Client: The target is a TrkA family potassium uptake protein from unclassified Actinomycetota, possibly a single domain: MHVVIAGCGRVGSGLARDLVTQGFHVSIIDESPEAFHLLGDDFPGEFVVGRALDWHVLREAGIQEAVAFVACTDGDNTNIVIAQIAQKKYGIGCAVARVYDPLRAELFAQAGIRTVCPTRDVRVALFDAVRSCQLPAAEG

The starting design is a 75-residue minibinder: SFKERFEKVLRELASKETNPKARILIEIILDFVEDEDDEEIFRLLLKIFKEHAKDNPAFEEVARILEKLFEELEK

How does it sit?

Consultant: Its second helix lies across the target's Asn77, Leu103, Arg104, Leu107 and Phe108. Its third meets the target's Trp55, Val81, Gln84 and Lys88, and salt bridges line the edges. Every structure and outcome here is predicted by a model, with no binding measured.

Client: What happens with isoleucine 24 to glutamate, aspartate 31 to histidine and glutamate 40 to arginine?

Consultant: Ile24 rests on the target's Leu103, Arg104 and Leu107, Asp31 hydrogen-bonds to its Asn77, and Glu40 pairs with its Lys89. The variant ranks about level with the start, which stays the running best. The binder sits differently: Glu24 has no steady partner, His31 only grazes the target, and Arg40 meets target Leu53 near the like-charged Arg51.

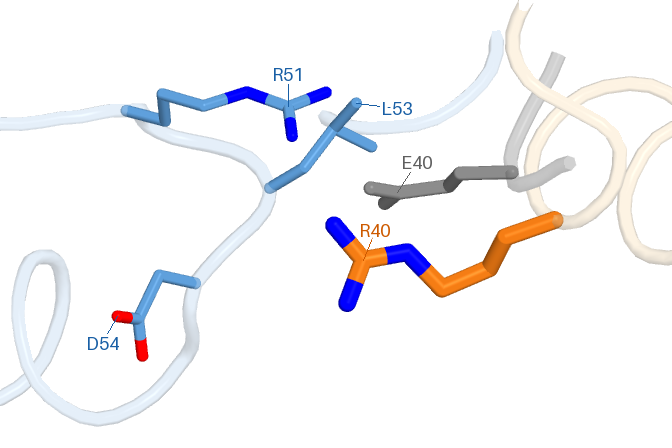
Glutamate 40 to arginine near target Arg51, Leu53 and Asp54, with the old binder laid onto the new pose (old side chain gray, new orange, target blue). These views use one predicted model apiece and draw its polar contacts as dashes; the text counts only contacts that most of the models share.

Client: And aspartate 31 to glutamate with glutamate 36 to aspartate?

Consultant: Asp31 bonds to target Asn77, and Glu36 forms a salt bridge with target Arg51. Predicted binding is essentially unchanged. Both interactions survive, suggesting that either length of acid serves.

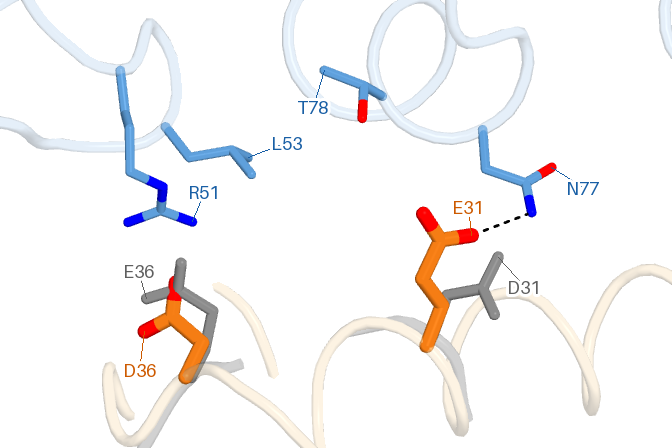
Aspartate 31 to glutamate and glutamate 36 to aspartate near target Arg51 and Asn77.

Client: What about phenylalanine 32 to valine?

Consultant: Phe32 lies against the target's Leu53, Asn77, Thr78 and Val81. Computed binding goes up, making this the running best. Val32 keeps Asn77 and Val81, while binder Phe59 gains target Phe108. A smaller hydrophobic group may let the helices settle better.

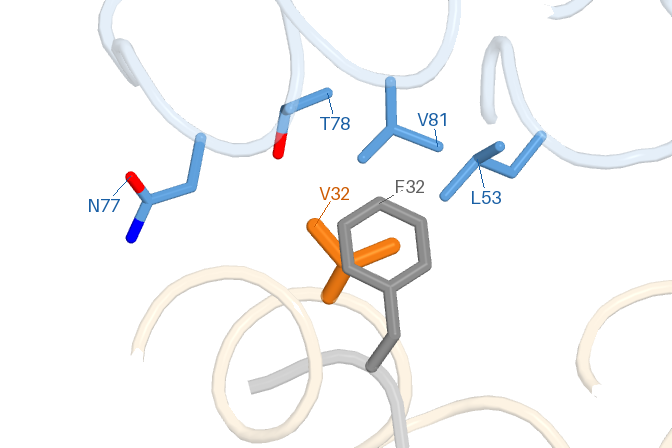
Phenylalanine 32 to valine beside target Leu53, Asn77, Thr78 and Val81.

Client: Aspartate 31 to proline, with glutamate 40 to aspartate?

Consultant: Asp31 holds target Asn77, and Glu40 now leans on target Trp55. The variant scores far below the running best, with no reliable placement. Proline disrupts helices and cannot make that side-chain hydrogen bond, so it is the likelier cause, though neither substitution is tested alone.

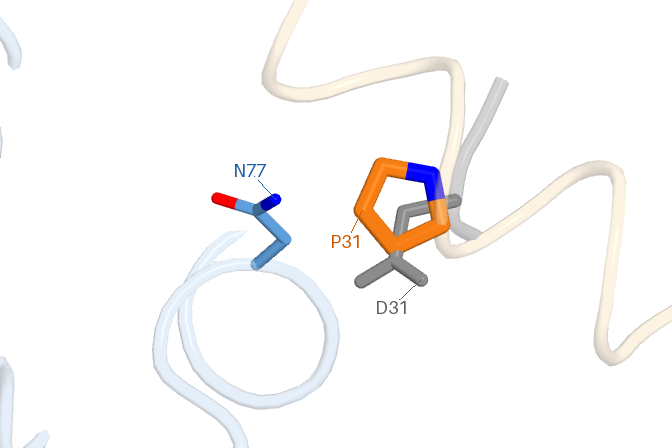
Aspartate 31 to proline beside target Asn77.

Client: How does leucine 44 to phenylalanine fare?

Consultant: Leu44 touches the target's Trp55, Ile85 and Lys89. The ranking hardly moves, so leucine stays. The ring reaches target Gln84, Ile85 and Lys88, but binder Ile48 and Phe59 each lose a contact, perhaps cancelling any benefit.

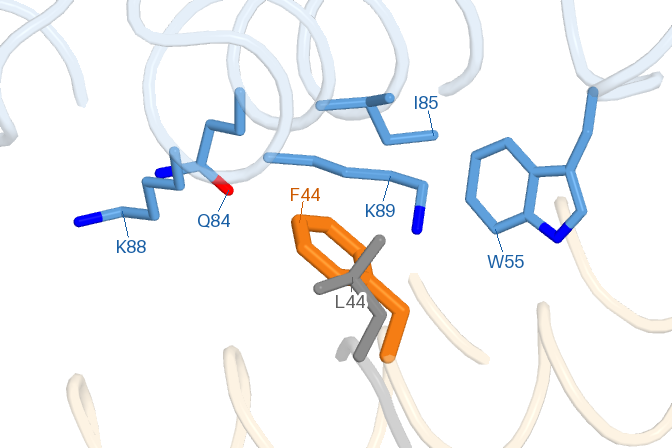
Leucine 44 to phenylalanine among target Trp55, Gln84, Ile85 and Lys88.

Client: Isoleucine 48 to serine and phenylalanine 59 to histidine?

Consultant: Ile48 sits against target Gln84 and Lys88, and Phe59 covers target Leu107, Phe108 and Ala111. Predicted binding is weaker, and the pose is uncertain. Both substitutions make hydrophobic packing residues more polar, so either could be responsible.

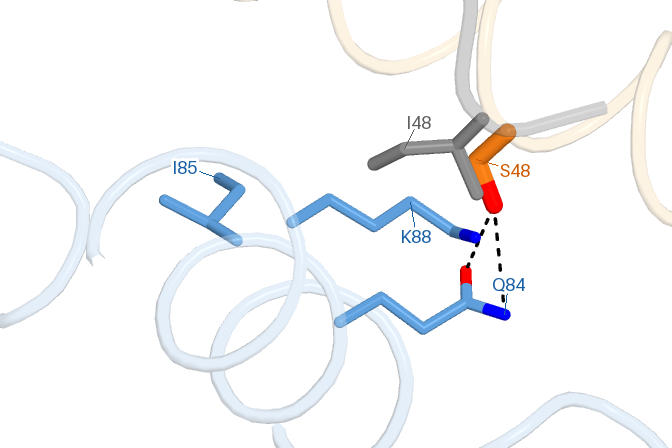
Isoleucine 48 to serine near target Gln84, Ile85 and Lys88.

Client: What does histidine 52 to threonine do?

Consultant: His52 hydrogen-bonds to target Gln84 and to the backbone of target Ala111, which it also rests against. This variant scores alongside the running best and is not kept. Thr52 retains the Gln84 bond, which may be enough here.

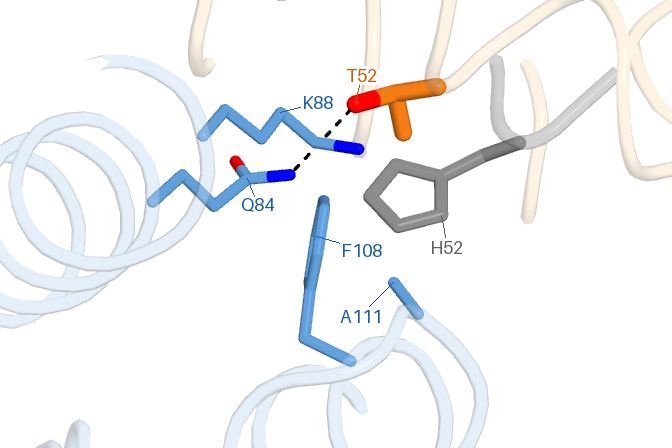
Histidine 52 to threonine near target Gln84 and Ala111.

Client: And isoleucine 41 to glutamate?

Consultant: Ile41 lies on target Trp55. Computed binding goes down, and the model cannot place the binder with confidence. A charged group may be a poorer partner for that aromatic ring in this design.

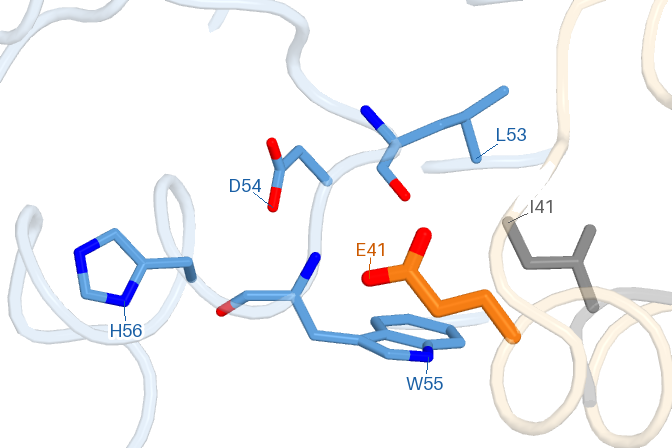
Isoleucine 41 to glutamate near target Asp54 and Trp55, with the variant laid onto the earlier design's pose.

Client: What about lysine 21 to tyrosine with glutamate 36 to arginine?

Consultant: Lys21 touches target Leu107, while Glu36 pairs with target Arg51 and contacts Leu53. The variant ranks higher, and both substitutions carry forward. Tyr21 keeps Leu107 and hydrogen-bonds to target Glu106. Arg36 bonds to the target's Leu53 backbone, lies on its Trp55 and forms a salt bridge with its Asp54. That loop carries both charges, which may explain why it accepts a reversal. Either substitution could account for the gain.

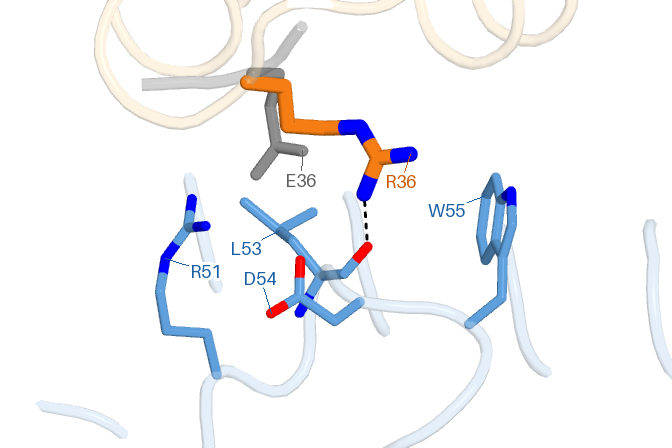
Glutamate 36 to arginine beside target Arg51, Leu53, Asp54 and Trp55.

Client: Then tyrosine 21 to valine?

Consultant: Tyr21 spans target Glu106 and Leu107. Predicted binding is much weaker. Val21 still touches Leu107, but the hydrogen bond disappears, and binder Ile28 and Asn56 lose contacts too. Valine is probably too short to do the ring's work.

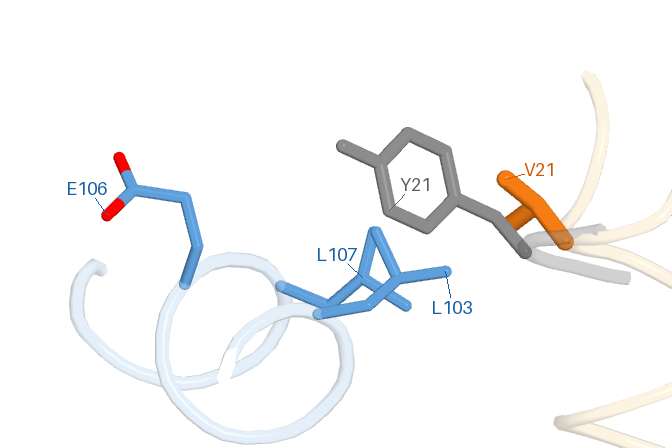
Tyrosine 21 to valine near target Leu103, Glu106 and Leu107.

Client: Valine 32 to glutamine and aspartate 35 to glutamine?

Consultant: Val32 meets target Val81. Asp35 touches target Leu53 and holds Arg51 through a salt bridge and a backbone hydrogen bond. Computed binding falls sharply, leaving no trustworthy pose. A polar amide against Val81 may be costly, but the loss of the acid could also contribute.

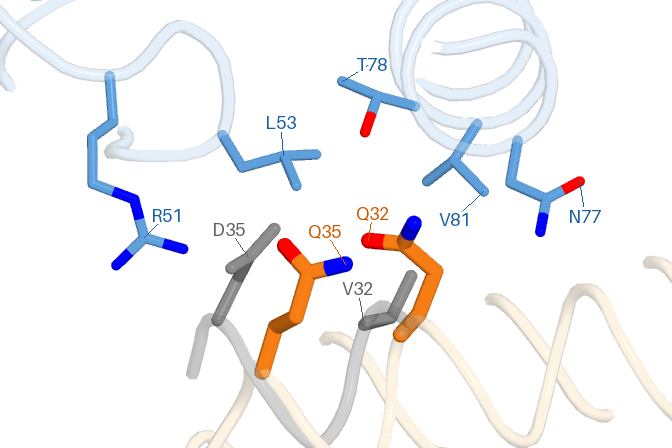
Valine 32 to glutamine and aspartate 35 to glutamine near target Arg51, Leu53 and Val81.

Client: How about glutamate 27 to glutamine, leucine 44 to phenylalanine and histidine 52 to threonine?

Consultant: Glu27 pairs with target Arg104, Leu44 brushes target Trp55 and Ile85, and His52 engages target Gln84 and Ala111. Together they rank lower. Phe44 reaches target Gln84, Ile85 and Lys88, but Gln27 gives up the salt bridge and Thr52 the hydrogen bond. Those losses plausibly outweigh the added packing.

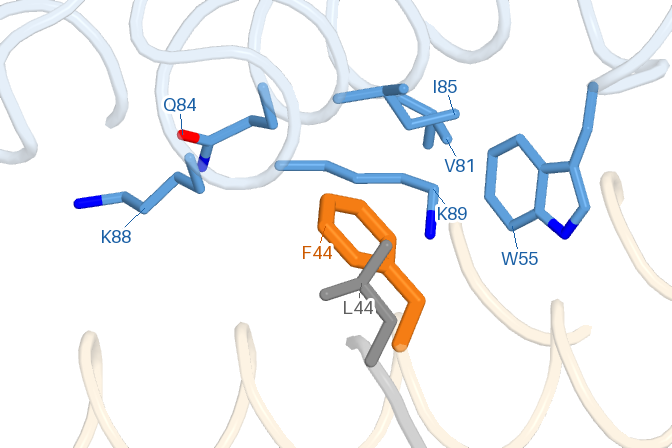
Leucine 44 to phenylalanine near target Gln84, Ile85 and Lys88.

Client: And leucine 44 to phenylalanine alone, on the current running best?

Consultant: Leu44 has only that light contact with target Trp55 and Ile85. Predicted binding is stronger, and this becomes the running best. The ring again lies on target Gln84, Ile85 and Lys88, now without costing binder Ile48 or Phe59 a contact, although Glu40 loses its salt bridge. Its value apparently depends on the surrounding design, and the preceding drop points to positions 27 or 52.

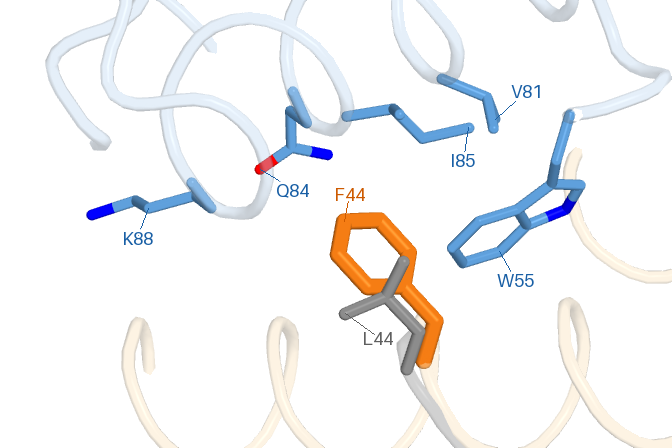
Leucine 44 to phenylalanine among target Trp55, Gln84, Ile85 and Lys88.

Client: What about aspartate 35 to lysine, isoleucine 48 to methionine and asparagine 56 to histidine?

Consultant: Asp35 now has no steady partner, Ile48 touches target Lys88, and Asn56 meets target Leu107 and bonds to Gln110. The variant scores above the running best and replaces it. Lys35 lies on target Leu53 with a backbone hydrogen bond to Arg51, Met48 moves onto target Gln84, and His56 keeps Leu107. Long, flexible side chains may fit these surfaces better, but no single substitution can be credited.

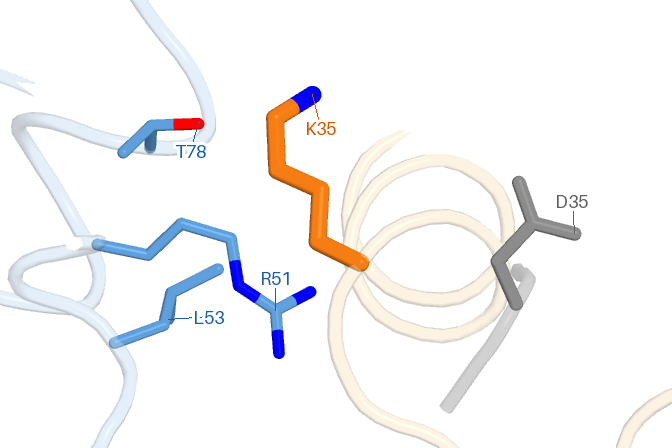
Aspartate 35 to lysine near target Arg51 and Leu53, with the old binder laid onto the new pose.

Client: Lysine 16 to glutamate, isoleucine 41 to glutamate and glutamate 61 to asparagine?

Consultant: Lys16 and Glu61 make no steady target contact, and Ile41 now only skims target Trp55 and Ile85. Computed binding holds about steady, and the running best stands. Glu41 rests on Trp55 despite the nearby negative charge of target Asp54. The contacts do not explain why it is tolerated this time.

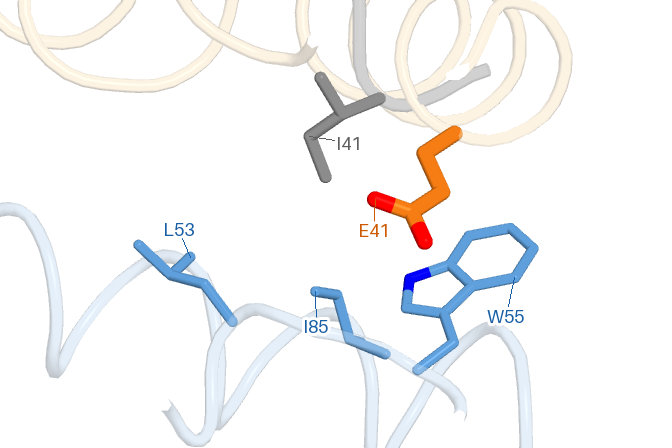
Isoleucine 41 to glutamate near target Leu53, Trp55 and Ile85.

Client: What does tyrosine 21 to arginine do?

Consultant: In this design Tyr21 lies across target Leu103 and Leu107. The variant ranks lower. Arg21 keeps both and adds a salt bridge to target Glu106, while binder Glu51 loses its bridge to target Lys88. Taken with valine, this suggests the leucines prefer a broad ring, and an exposed charge pair does not compensate.

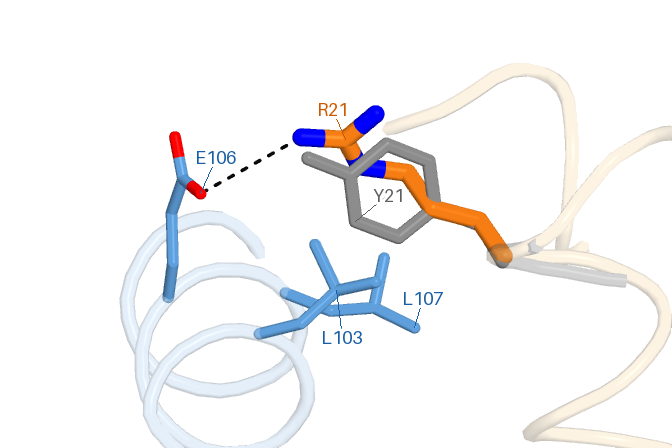
Tyrosine 21 to arginine beside target Leu103, Glu106 and Leu107.

Client: Alanine 22 to glycine with isoleucine 41 to glutamate?

Consultant: Ala22 has no steady target contact, and Ile41 grazes target Trp55 and Ile85. Predicted binding is far weaker. Glu41 again meets Trp55, and binder Leu25 leaves target Leu107 and Phe108, but both also happen in the variant that holds steady. Glycine may loosen the second helix, though its effect is not isolated.

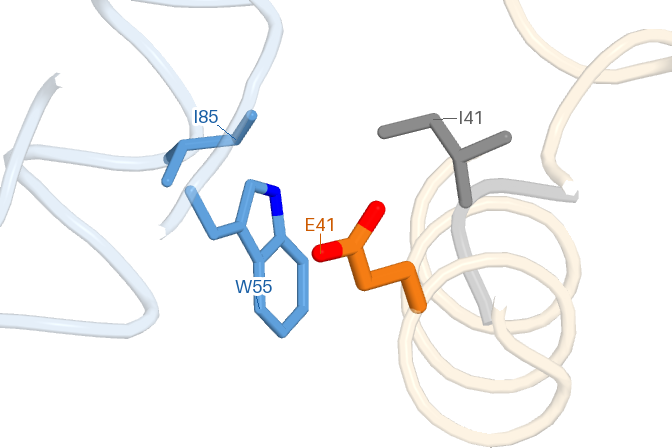
Isoleucine 41 to glutamate near target Trp55 and Ile85.

Client: And lysine 35 to arginine?

Consultant: Lys35 rests on target Leu53 and makes the backbone hydrogen bond to Arg51. The two score about equally, so lysine stays. Arg35 repeats both contacts, which probably do not depend on the side chain's tip.

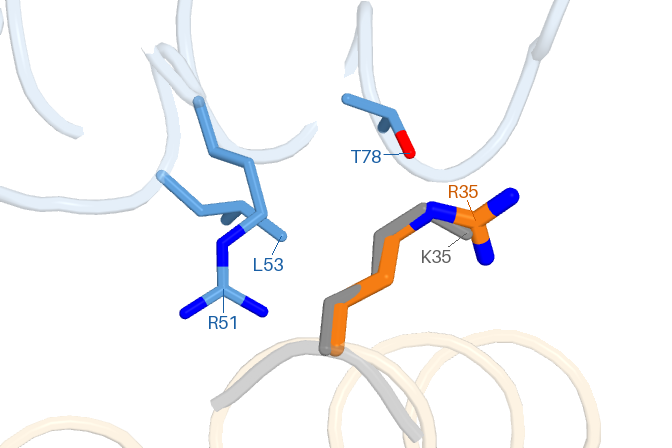
Lysine 35 to arginine beside target Arg51 and Leu53.

Client: Phenylalanine 44 to serine with histidine 52 to tryptophan?

Consultant: Phe44 covers target Gln84, Ile85 and Lys88, while His52 bonds to Gln84 and touches target Ala111 and Ile113. Computed binding drops steeply, with no dependable pose. Serine removes a broad packing surface and tryptophan may crowd its site; either could do the damage.

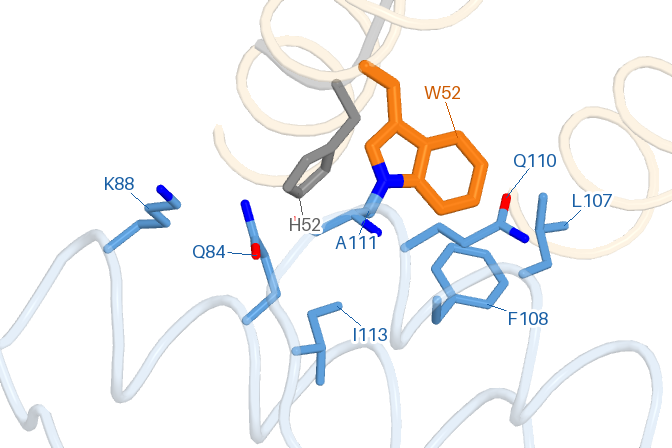
Histidine 52 to tryptophan near target Gln84, Ala111 and Ile113.

Client: Which design is best overall?

Consultant: The one carrying Tyr21, Val32, Lys35, Arg36, Phe44, Met48 and His56. It ranks far higher than the start, with a confidently predicted interface: SFKERFEKVLRELASKETNPYARILIEIILDVVEKRDDEEIFRFLLKMFKEHAKDHPAFEEVARILEKLFEELEK

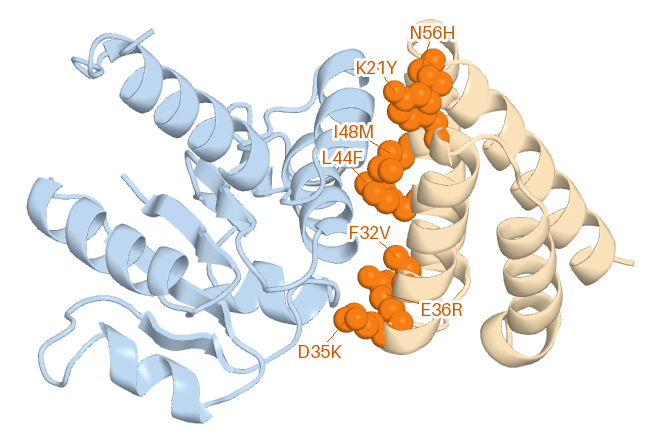
The whole final complex, target pale blue and binder pale orange, with side chains that differ from the start as orange spheres.

Client: So what does this target want from a binder?

Consultant: The predictions favor hydrophobic cover for the target's Leu103, Leu107 and Phe108, from an aromatic ring at binder position 21 alongside Ile24, Leu25, Ile28 and Phe59. Target Val81 suits a small hydrophobic residue at 32, and the Gln84, Ile85 and Lys88 surface suits phenylalanine at 44, depending on context, with methionine at 48.

Around that core, the best design has acids at 27, 31 and 51 for target Arg104, Asn77 and Lys88, histidine at 52 for Gln84, and long basic residues at 35 and 36 along the target's Leu53 loop.

They disfavor valine or arginine at 21. Less certainly, since most were tested in combination, they argue against proline or glycine in the second helix, polar replacements at 32, 44, 48 and 59, tryptophan at 52, and glutamate at 41.